# A nanobody against the ribonuclease P protein

The nanobody covered a mixed surface on the ribonuclease P protein component from Syntrophomonadaceae. Strands and a helix supplied aromatic and aliphatic side chains, while lysines and arginines added positive charge.

Target sequence: MLNRMFRISKSKDYQHTYRNGLKIPGKYLIAYISANGMGKNRFGVVASKKVGNAVKRNKAKRRLRAIARESQGKLSQGHDIVMIARQSMVGADYNRIEKDFYTVMKKARLC

Starting nanobody: QVQLVESGGGSVQAGGSLRLSCAASGRTFSIDAMAWFRQAPGKERENVAVILLSDGKTYYAESVKGRFTISRDNAKNTVYLQMNSLKPEDTAVYYCAADEEEFDLRYGGNNADYWGQGTQVTVSS

In silico complex, binder last:
């Protein structure tokens, strides 16, 4: 799960991304994207309170992390990417969420 | 979808107080956070105060802590900014902002979903 994915772990790095990043809302997720100067992408994943209880929020986060992990060879590098799972993810098909992710990444010019 | 209208701006001498109001209308049930921002001439817009509508938690910029208080009425359609001990440095256009997700505003972000037109606050020495 965590072996190939780089995580945003510090609160200040989330704050920087929200404050300075490009906000791109999708159907199932919202992305904030900012350049990080590291030559690699890092991902932060959070779930909207509207997703539901802790079990539902953790499931939504796990699905976004899986999509981010699968994306490693397909995106331009050097960005911090914070993703918020939206309520619409509840009950949604994984492939549709994945397509939405790539639509959002394309709008951000990462692919 | 959501409209925000600020009021209560004006001129005041240093040390004085003002109370700003922000009335929200439209699809307000989807809003999770509201905030006040300000922009002084030649400066970037800055997050001043935030209130989370789910639990009422508040956050403040260091420059205004202890002087400004964000609050809301029981109807949840109006938020206020009580500004005490005003300084000339507080002179700015003040904007109300609202977001459907709390994460941007809670962490000092600038990309709220909805913005008001702004109200001028001028503090003279």
């Amino acid at each position: 799960m965590l072996n190939r994915m780089f995580r945003i772990s510090k609160s200040k790095d989330y704050q920087h991304t929200y404050r300075n990043g490009l906000k791109i809302p999708g159907k199932y997720l919202i992305a904030y994207i900012s350049a990080n100067g590291m030559g690699k992408n890092r991902f932060g994943v959070v779930a909207s309170k509207k997703v539901g209880n802790a079990v539902k929020r953790n499931k939504a986060k796990r699905r976004l992390r899986a999509i981010a992990r699968e994306s490693q060879g397909k995106l331009s590098q050097g960005h911090d990417i914070v993703m918020i799972a939206r309520q619409s993810m509840v009950g949604a098909d994984y492939n549709r969420i994945e397509k939405d992710f790539y639509t959002v990444m394309k709008k951000a010019r990462l692919c | 979808q959501v409209q925000l209208v600020e009021s209560g701006g004006g001129s005041v001498q240093a040390g004085g107080s003002l109370r700003l109001s922000c009335a929200a209308s439209g699809r307000t049930f989807s809003i999770d956070a509201m905030a006040w921002f300000r922009q002084a001439p030649g400066k970037e817009r800055e997050n001043v105060a935030v209130i989370l509508l789910s639990d009422g938690k508040t956050y403040y910029a260091e420059s205004v802590k202890g002087r400004f208080t964000i609050s809301r009425d029981n109807a949840k359609n109006t938020v206020y900014l009580q500004m005490n001990s005003l300084k000339p440095e507080d002179t700015a256009v003040y904007y109300c902002a609202a977001d459907e997700e709390e994460f941007d505003l809670r962490y000092g972000g600038n990309n709220a979903d909805y913005w008001g037109q702004g109200t001028q606050v001028t503090v003279s020495s």

All structures and binding outcomes were computed, and none was measured. Numbering runs sequentially along each chain and follows no antibody scheme.

Initially, the binder's CDR3 loop made most of the contacts. Its Phe103 lay against target Tyr18, Val46, Ala47 and Ile84, its Asp99 and Asp113 paired with target Lys23, and its Glu102 paired with target Lys49. Each new design was made from, and compared with, the best so far, called the working design.

## CDR3 and CDR1 along the binding face

N111L in CDR3 was predicted to be severely damaging. Asn111 had hydrogen-bonded to the backbone of target Gly21 and, through its own backbone, to Lys23. The leucine variant could not be placed reliably, so the loss of a polar side chain was only a plausible cause.

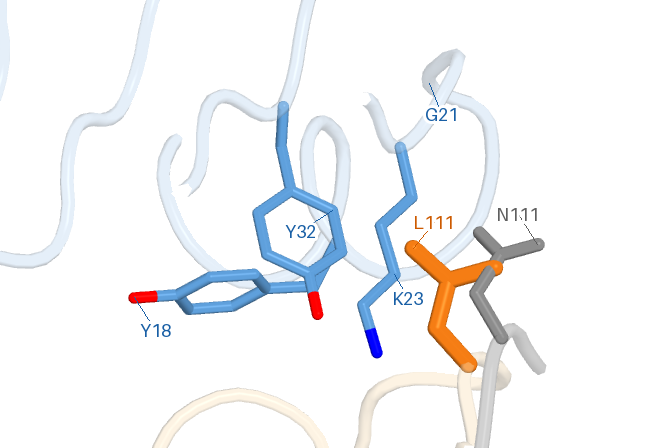
N111L laid onto the earlier pose near target Tyr18, Gly21, Lys23 and Tyr32, with the old side chain gray, the new one orange and target residues blue. The close-ups each come from a single predicted structure, whose polar contacts are dashed; the description keeps to bonds found in a majority of the models.

D32Y in CDR1 underperformed in silico. Asp32 had only grazed target Lys50, and no dependable pose emerged with tyrosine. Removing a negative charge beside a lysine may have been unfavorable.

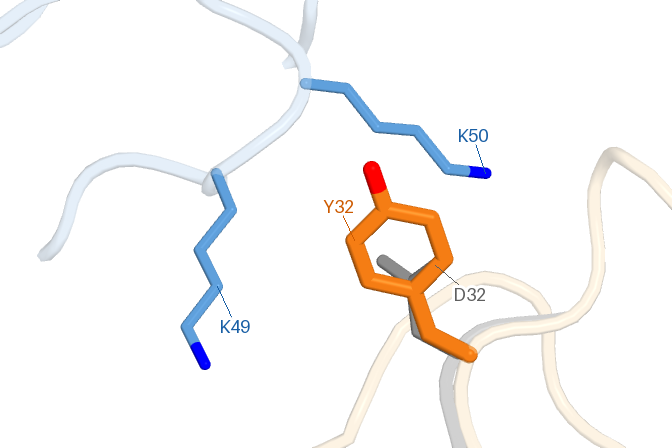
D32Y beside target Lys49 and Lys50.

G108T and G109L, made together in CDR3, were expected to hurt greatly. Both glycines had brushed target Arg19, and Gly109 also Tyr18. The variant's placement was uncertain. Glycine permits tight turns and close approaches that larger residues might have prevented, but neither mutation could be blamed alone.

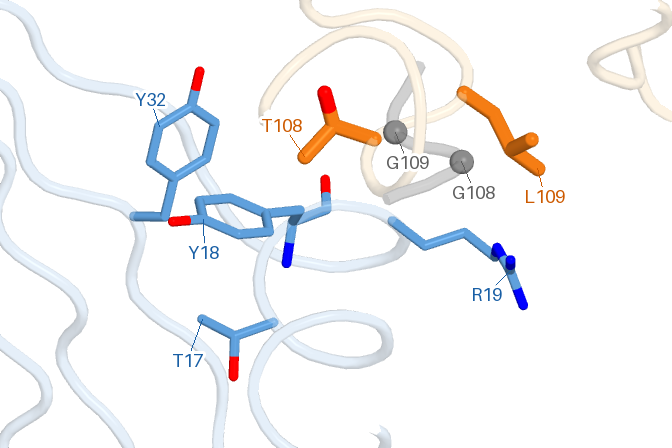
G108T and G109L laid onto the earlier pose near target Thr17, Tyr18, Arg19 and Tyr32.

## CDR3 at the target's tyrosines

D104P was predicted to strengthen binding, and this variant became the working design. Asp104 had rested against target Tyr32 and hydrogen-bonded to it. Proline gave up that bond but touched Tyr18, Tyr32 and Ile84, suggesting that a nonpolar ring suited this patch, perhaps also by stiffening the loop. The gain came even though binder Phe103 lost contact with Ile84, and binder Asn111 with Lys23.

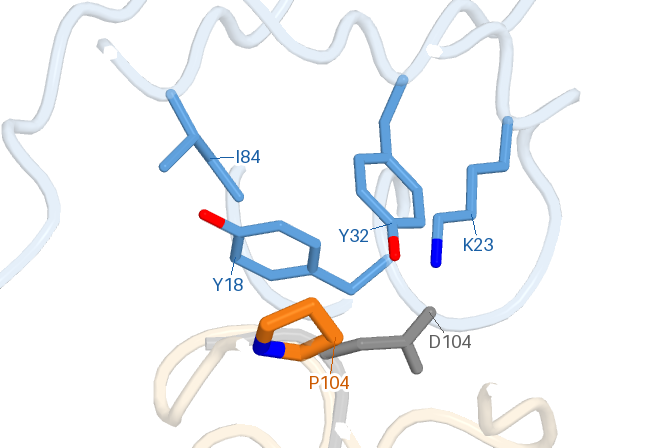
D104P with target Tyr18, Lys23, Tyr32 and Ile84.

P104N with Y107F was predicted to weaken binding. Asn104 hydrogen-bonded to the backbone of target Tyr18 but retained only Tyr32 among proline's packing partners. Phe107 kept tyrosine's contact with Tyr18, adding target Gln15 and a backbone hydrogen bond to Arg19. Contacts elsewhere were both gained and lost. Losing proline may have mattered, although the two mutations were not separated.

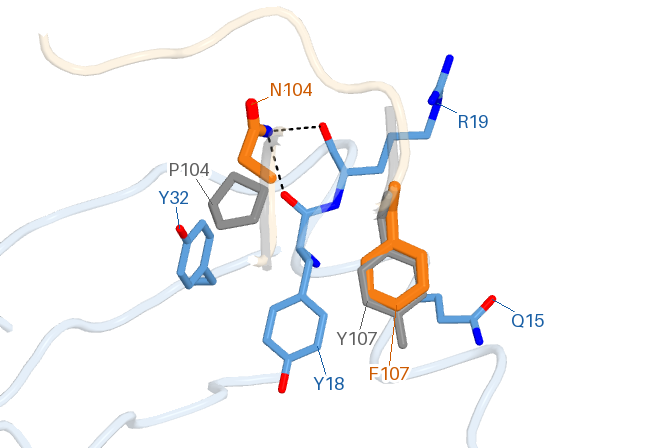
P104N and Y107F, with the old binder laid onto the new pose, near target Gln15, Tyr18, Arg19 and Tyr32.

## CDR2 and the segment from target Val46 to Lys49

L52N in CDR2 underperformed in silico. Leu52 had made no consistent contact, and asparagine only skimmed target Lys49. Binder Glu100 gained a salt bridge to target Arg86, but binder Asp32 lost one to Lys50 and Glu102 no longer lay against Lys49. The cost may therefore have been indirect.

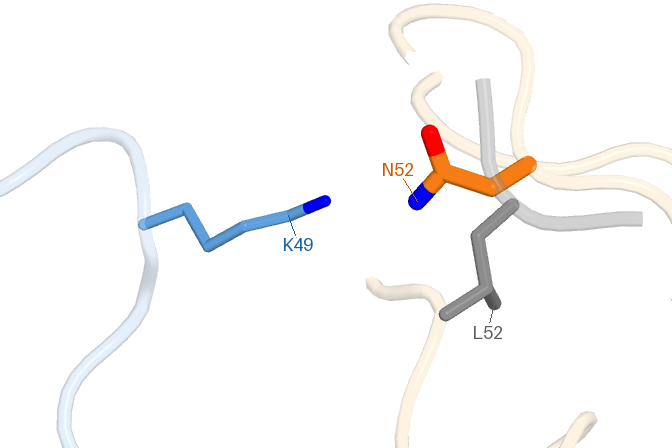
L52N beside target Lys49.

D55L in CDR2 with F103L in CDR3 was predicted to be tolerated, leaving the working design unchanged. Position 55 lost its faint contact with target Lys49, while Leu103 preserved phenylalanine's contacts with target Tyr18 and Val46. An aliphatic side chain apparently could serve that hydrophobic patch, at least in this pairing.

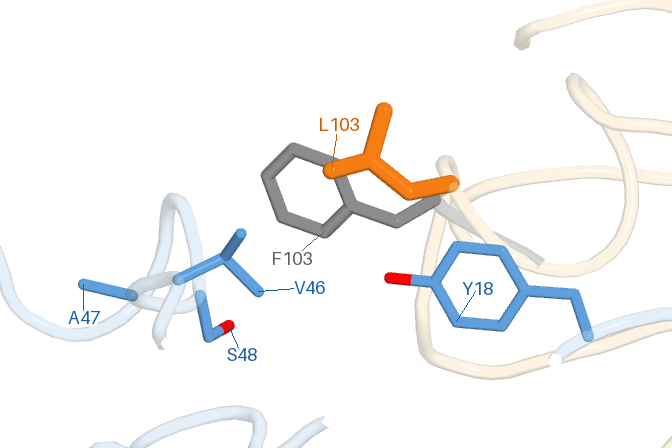
F103L with target Tyr18, Val46, Ala47 and Ser48.

## The target's helices

Y107S in CDR3 was predicted to be neutral and was not kept. Serine maintained tyrosine's contact with target Tyr18 and added a backbone hydrogen bond to Gln15, so the large ring seemed dispensable.

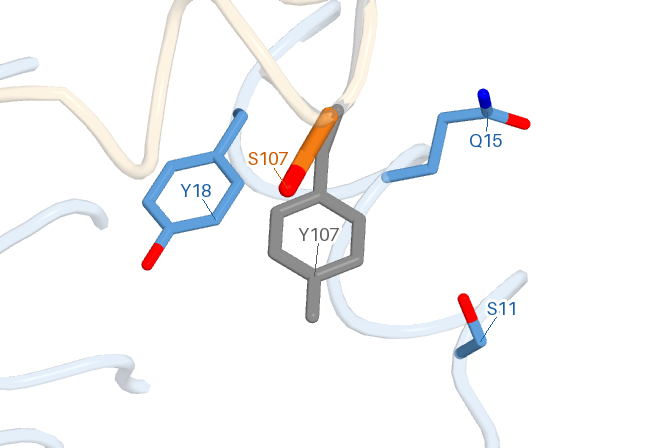
Y107S near target Ser11, Gln15 and Tyr18.

G109F was predicted to weaken binding sharply. Where glycine had scarcely reached target Tyr18 and Arg19, phenylalanine pressed against both and against Gln15. However, binder Pro104 lost Tyr18 and Ile84, and binder Glu100 lost its backbone hydrogen bond to Lys50. New salt bridges elsewhere did not compensate. Bulk at 109 probably disturbed the seating of the loop, which would also fit the earlier design containing G109L.

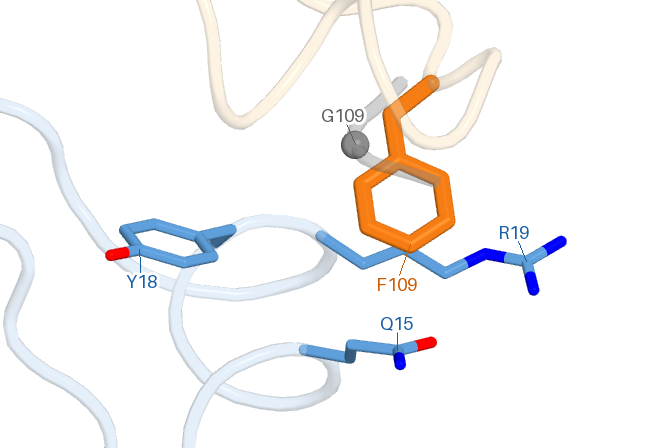
G109F with target Gln15, Tyr18 and Arg19.

D32Y with E102D was expected to hurt. Tyr32 of the binder lay against target Lys49 and Lys50 but gave up aspartate's salt bridge to Lys50. The shorter Asp102 hardly reached Lys49, losing glutamate's packing and salt bridge. Both mutations thus removed charge pairs, a likely cost, though their shares were unresolved.

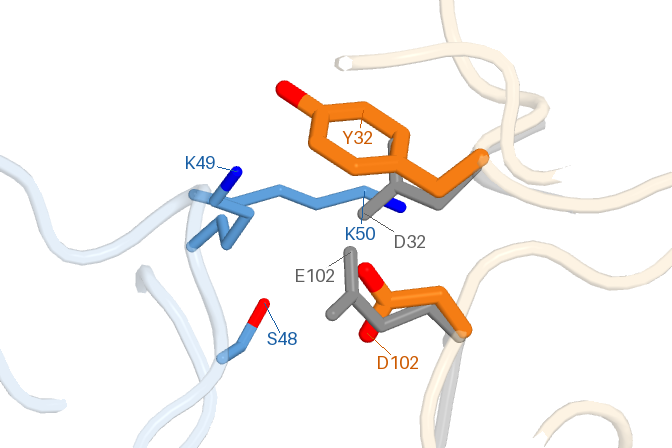
D32Y and E102D near target Ser48, Lys49 and Lys50.

Y107W was predicted to be tolerated but was not carried forward. Tryptophan extended tyrosine's contact with target Tyr18 to Ser11 and Gln15. Covering more of this surface brought no evident benefit.

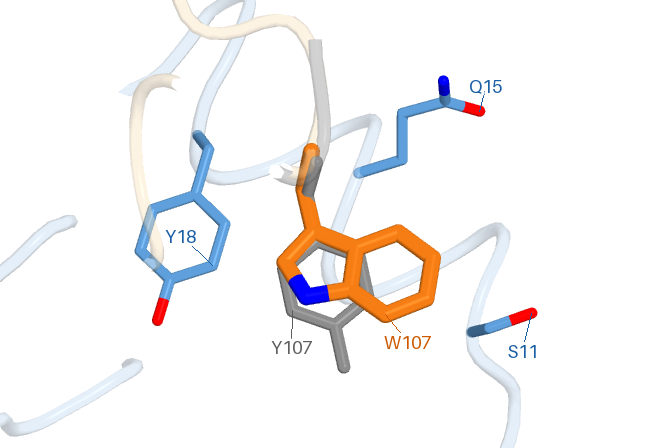
Y107W with target Ser11, Gln15 and Tyr18.

## Around target Ser48, Lys49 and Lys50

L52N in CDR2 with E101N in CDR3 outperformed the working design in silico, and both mutations were kept. Unlike leucine, Asn52 settled against target Lys49. Asn101 retained glutamate's contact with target Ile84 but lost its hydrogen bond to Ser48. Nearby, target Lys50 exchanged hydrogen bonds with the backbones of binder Ser30 and Glu100 for one with that of Phe29, and its salt bridge with Asp32 became a packing contact.

Because L52N alone had underperformed, the gain presumably came from E101N or from the combination. A neutral side chain may have been easier to accommodate beside hydrophobic Ile84, but E101N was never tested alone.

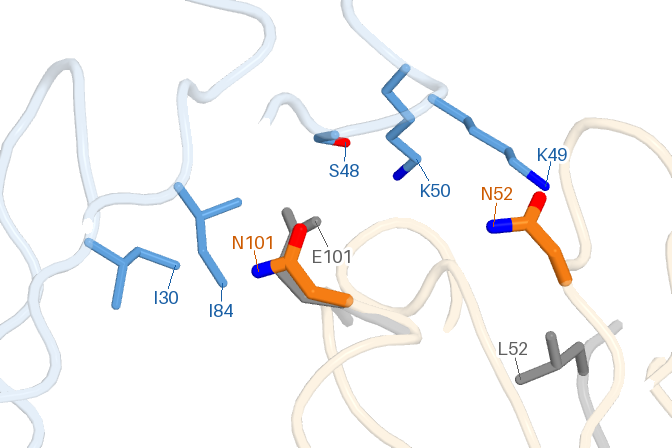
L52N and E101N with target Ile30, Ser48, Lys49, Lys50 and Ile84.

## CDR3 beside target Gln15 and Arg19

Y107S, made in this new background, was predicted to be advantageous and joined the working design. Serine kept tyrosine's contacts with target Gln15 and Tyr18 and added a backbone hydrogen bond to Arg19, which may have secured the loop. The same mutation had been neutral earlier, so its value apparently depended on the surrounding sequence.

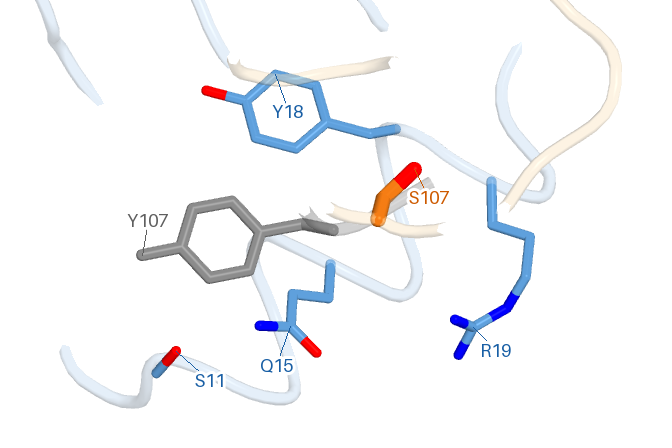
Y107S near target Ser11, Gln15, Tyr18 and Arg19.

S107P was predicted to be damaging. Proline lost serine's contact with target Tyr18 and the hydrogen bond to Arg19, and only grazed Gln15. Its restricted backbone, seemingly useful at 104, may have held this part of the loop away from the helix.

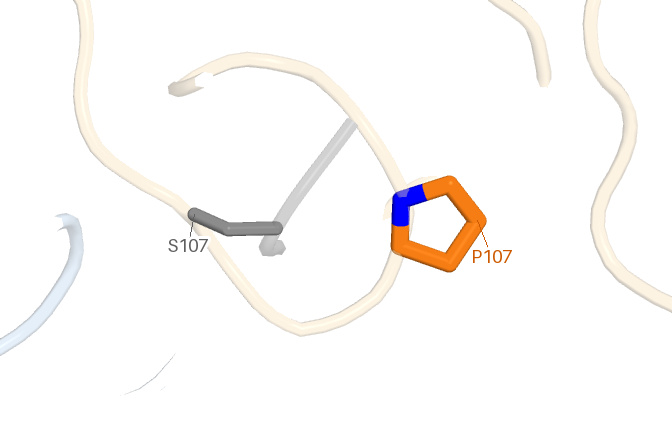
S107P, with the old binder laid onto the new pose and no target residue near enough to draw.

## The CDR1 edge

S30N made no appreciable difference in silico and was not retained. Ser30 had no lasting contact in the working design, and asparagine merely brushed target Lys50 and Arg86, consistent with a peripheral position.

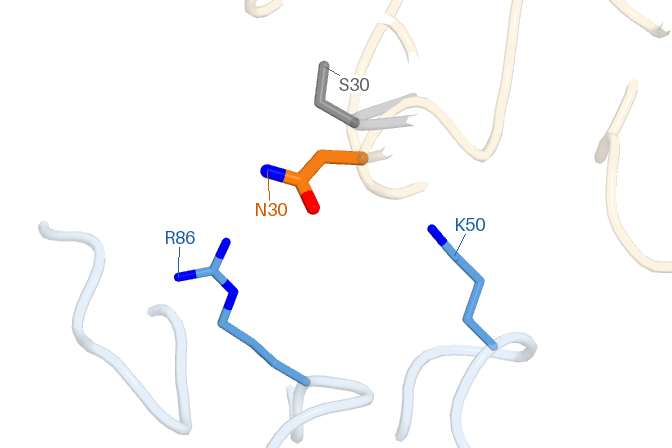
S30N near target Lys50 and Arg86.

F29S with S30N was predicted to be tolerated, and the working design stayed unchanged. Asn30 again made only glancing contacts. Ser29 preserved phenylalanine's hydrogen bond to target Lys50, probably because that bond used the binder's backbone.

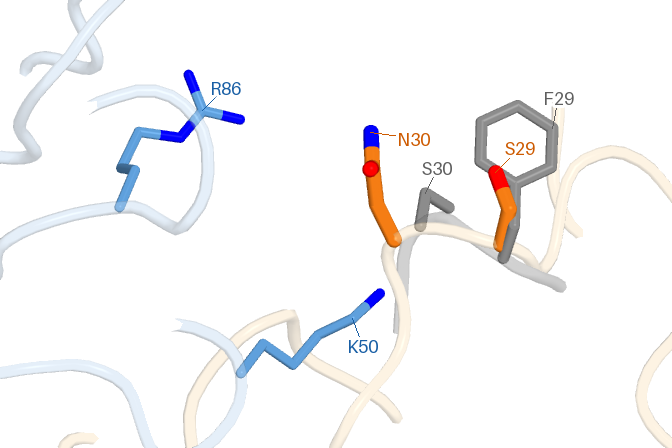
F29S and S30N near target Lys50 and Arg86.

## The whole interface

The best design carried L52N, E101N, D104P and Y107S. It far outperformed the starting nanobody in silico, and its interface was predicted with confidence.

Final nanobody: QVQLVESGGGSVQAGGSLRLSCAASGRTFSIDAMAWFRQAPGKERENVAVINLSDGKTYYAESVKGRFTISRDNAKNTVYLQMNSLKPEDTAVYYCAADENEFPLRSGGNNADYWGQGTQVTVSS

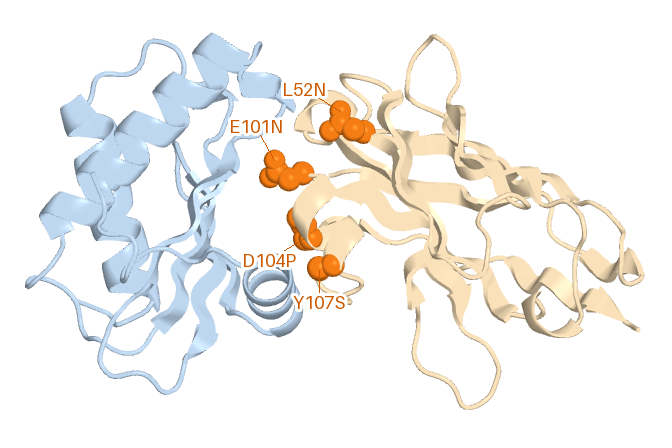
The final complex, with the target pale blue, the binder pale orange and side chains that differ from the start as orange spheres.

The predictions favored a nonpolar CDR3 center. A hydrophobic residue at binder position 103 covered target Tyr18 and Val46, with the final phenylalanine also reaching Ala47 and Ile84, while proline at 104 lay against Tyr32. Neutral Asn101, introduced together with Asn52, and a small serine at 107 completed the preferred combination.

Around that center, the predictions favored acidic side chains facing the target's positive charges. Binder Asp99 and Asp113 paired with Lys23, Asp55 and Glu102 with Lys49, and Glu100 with Arg86, while Asp32 sat against Lys50. Not all were shown to be necessary: Asp55 appeared replaceable in an earlier background, and positions 99, 100 and 113 were never varied. Positions 29 and 30 accepted the substitutions tried.

The changes to avoid, by these predictions, were bulk at Gly109, leucine in place of Asn111, tyrosine at 32 and proline at 107. Enlarging Gly108, shortening Glu102 and replacing Pro104 with asparagine were also suspect, although each was tested only alongside another mutation.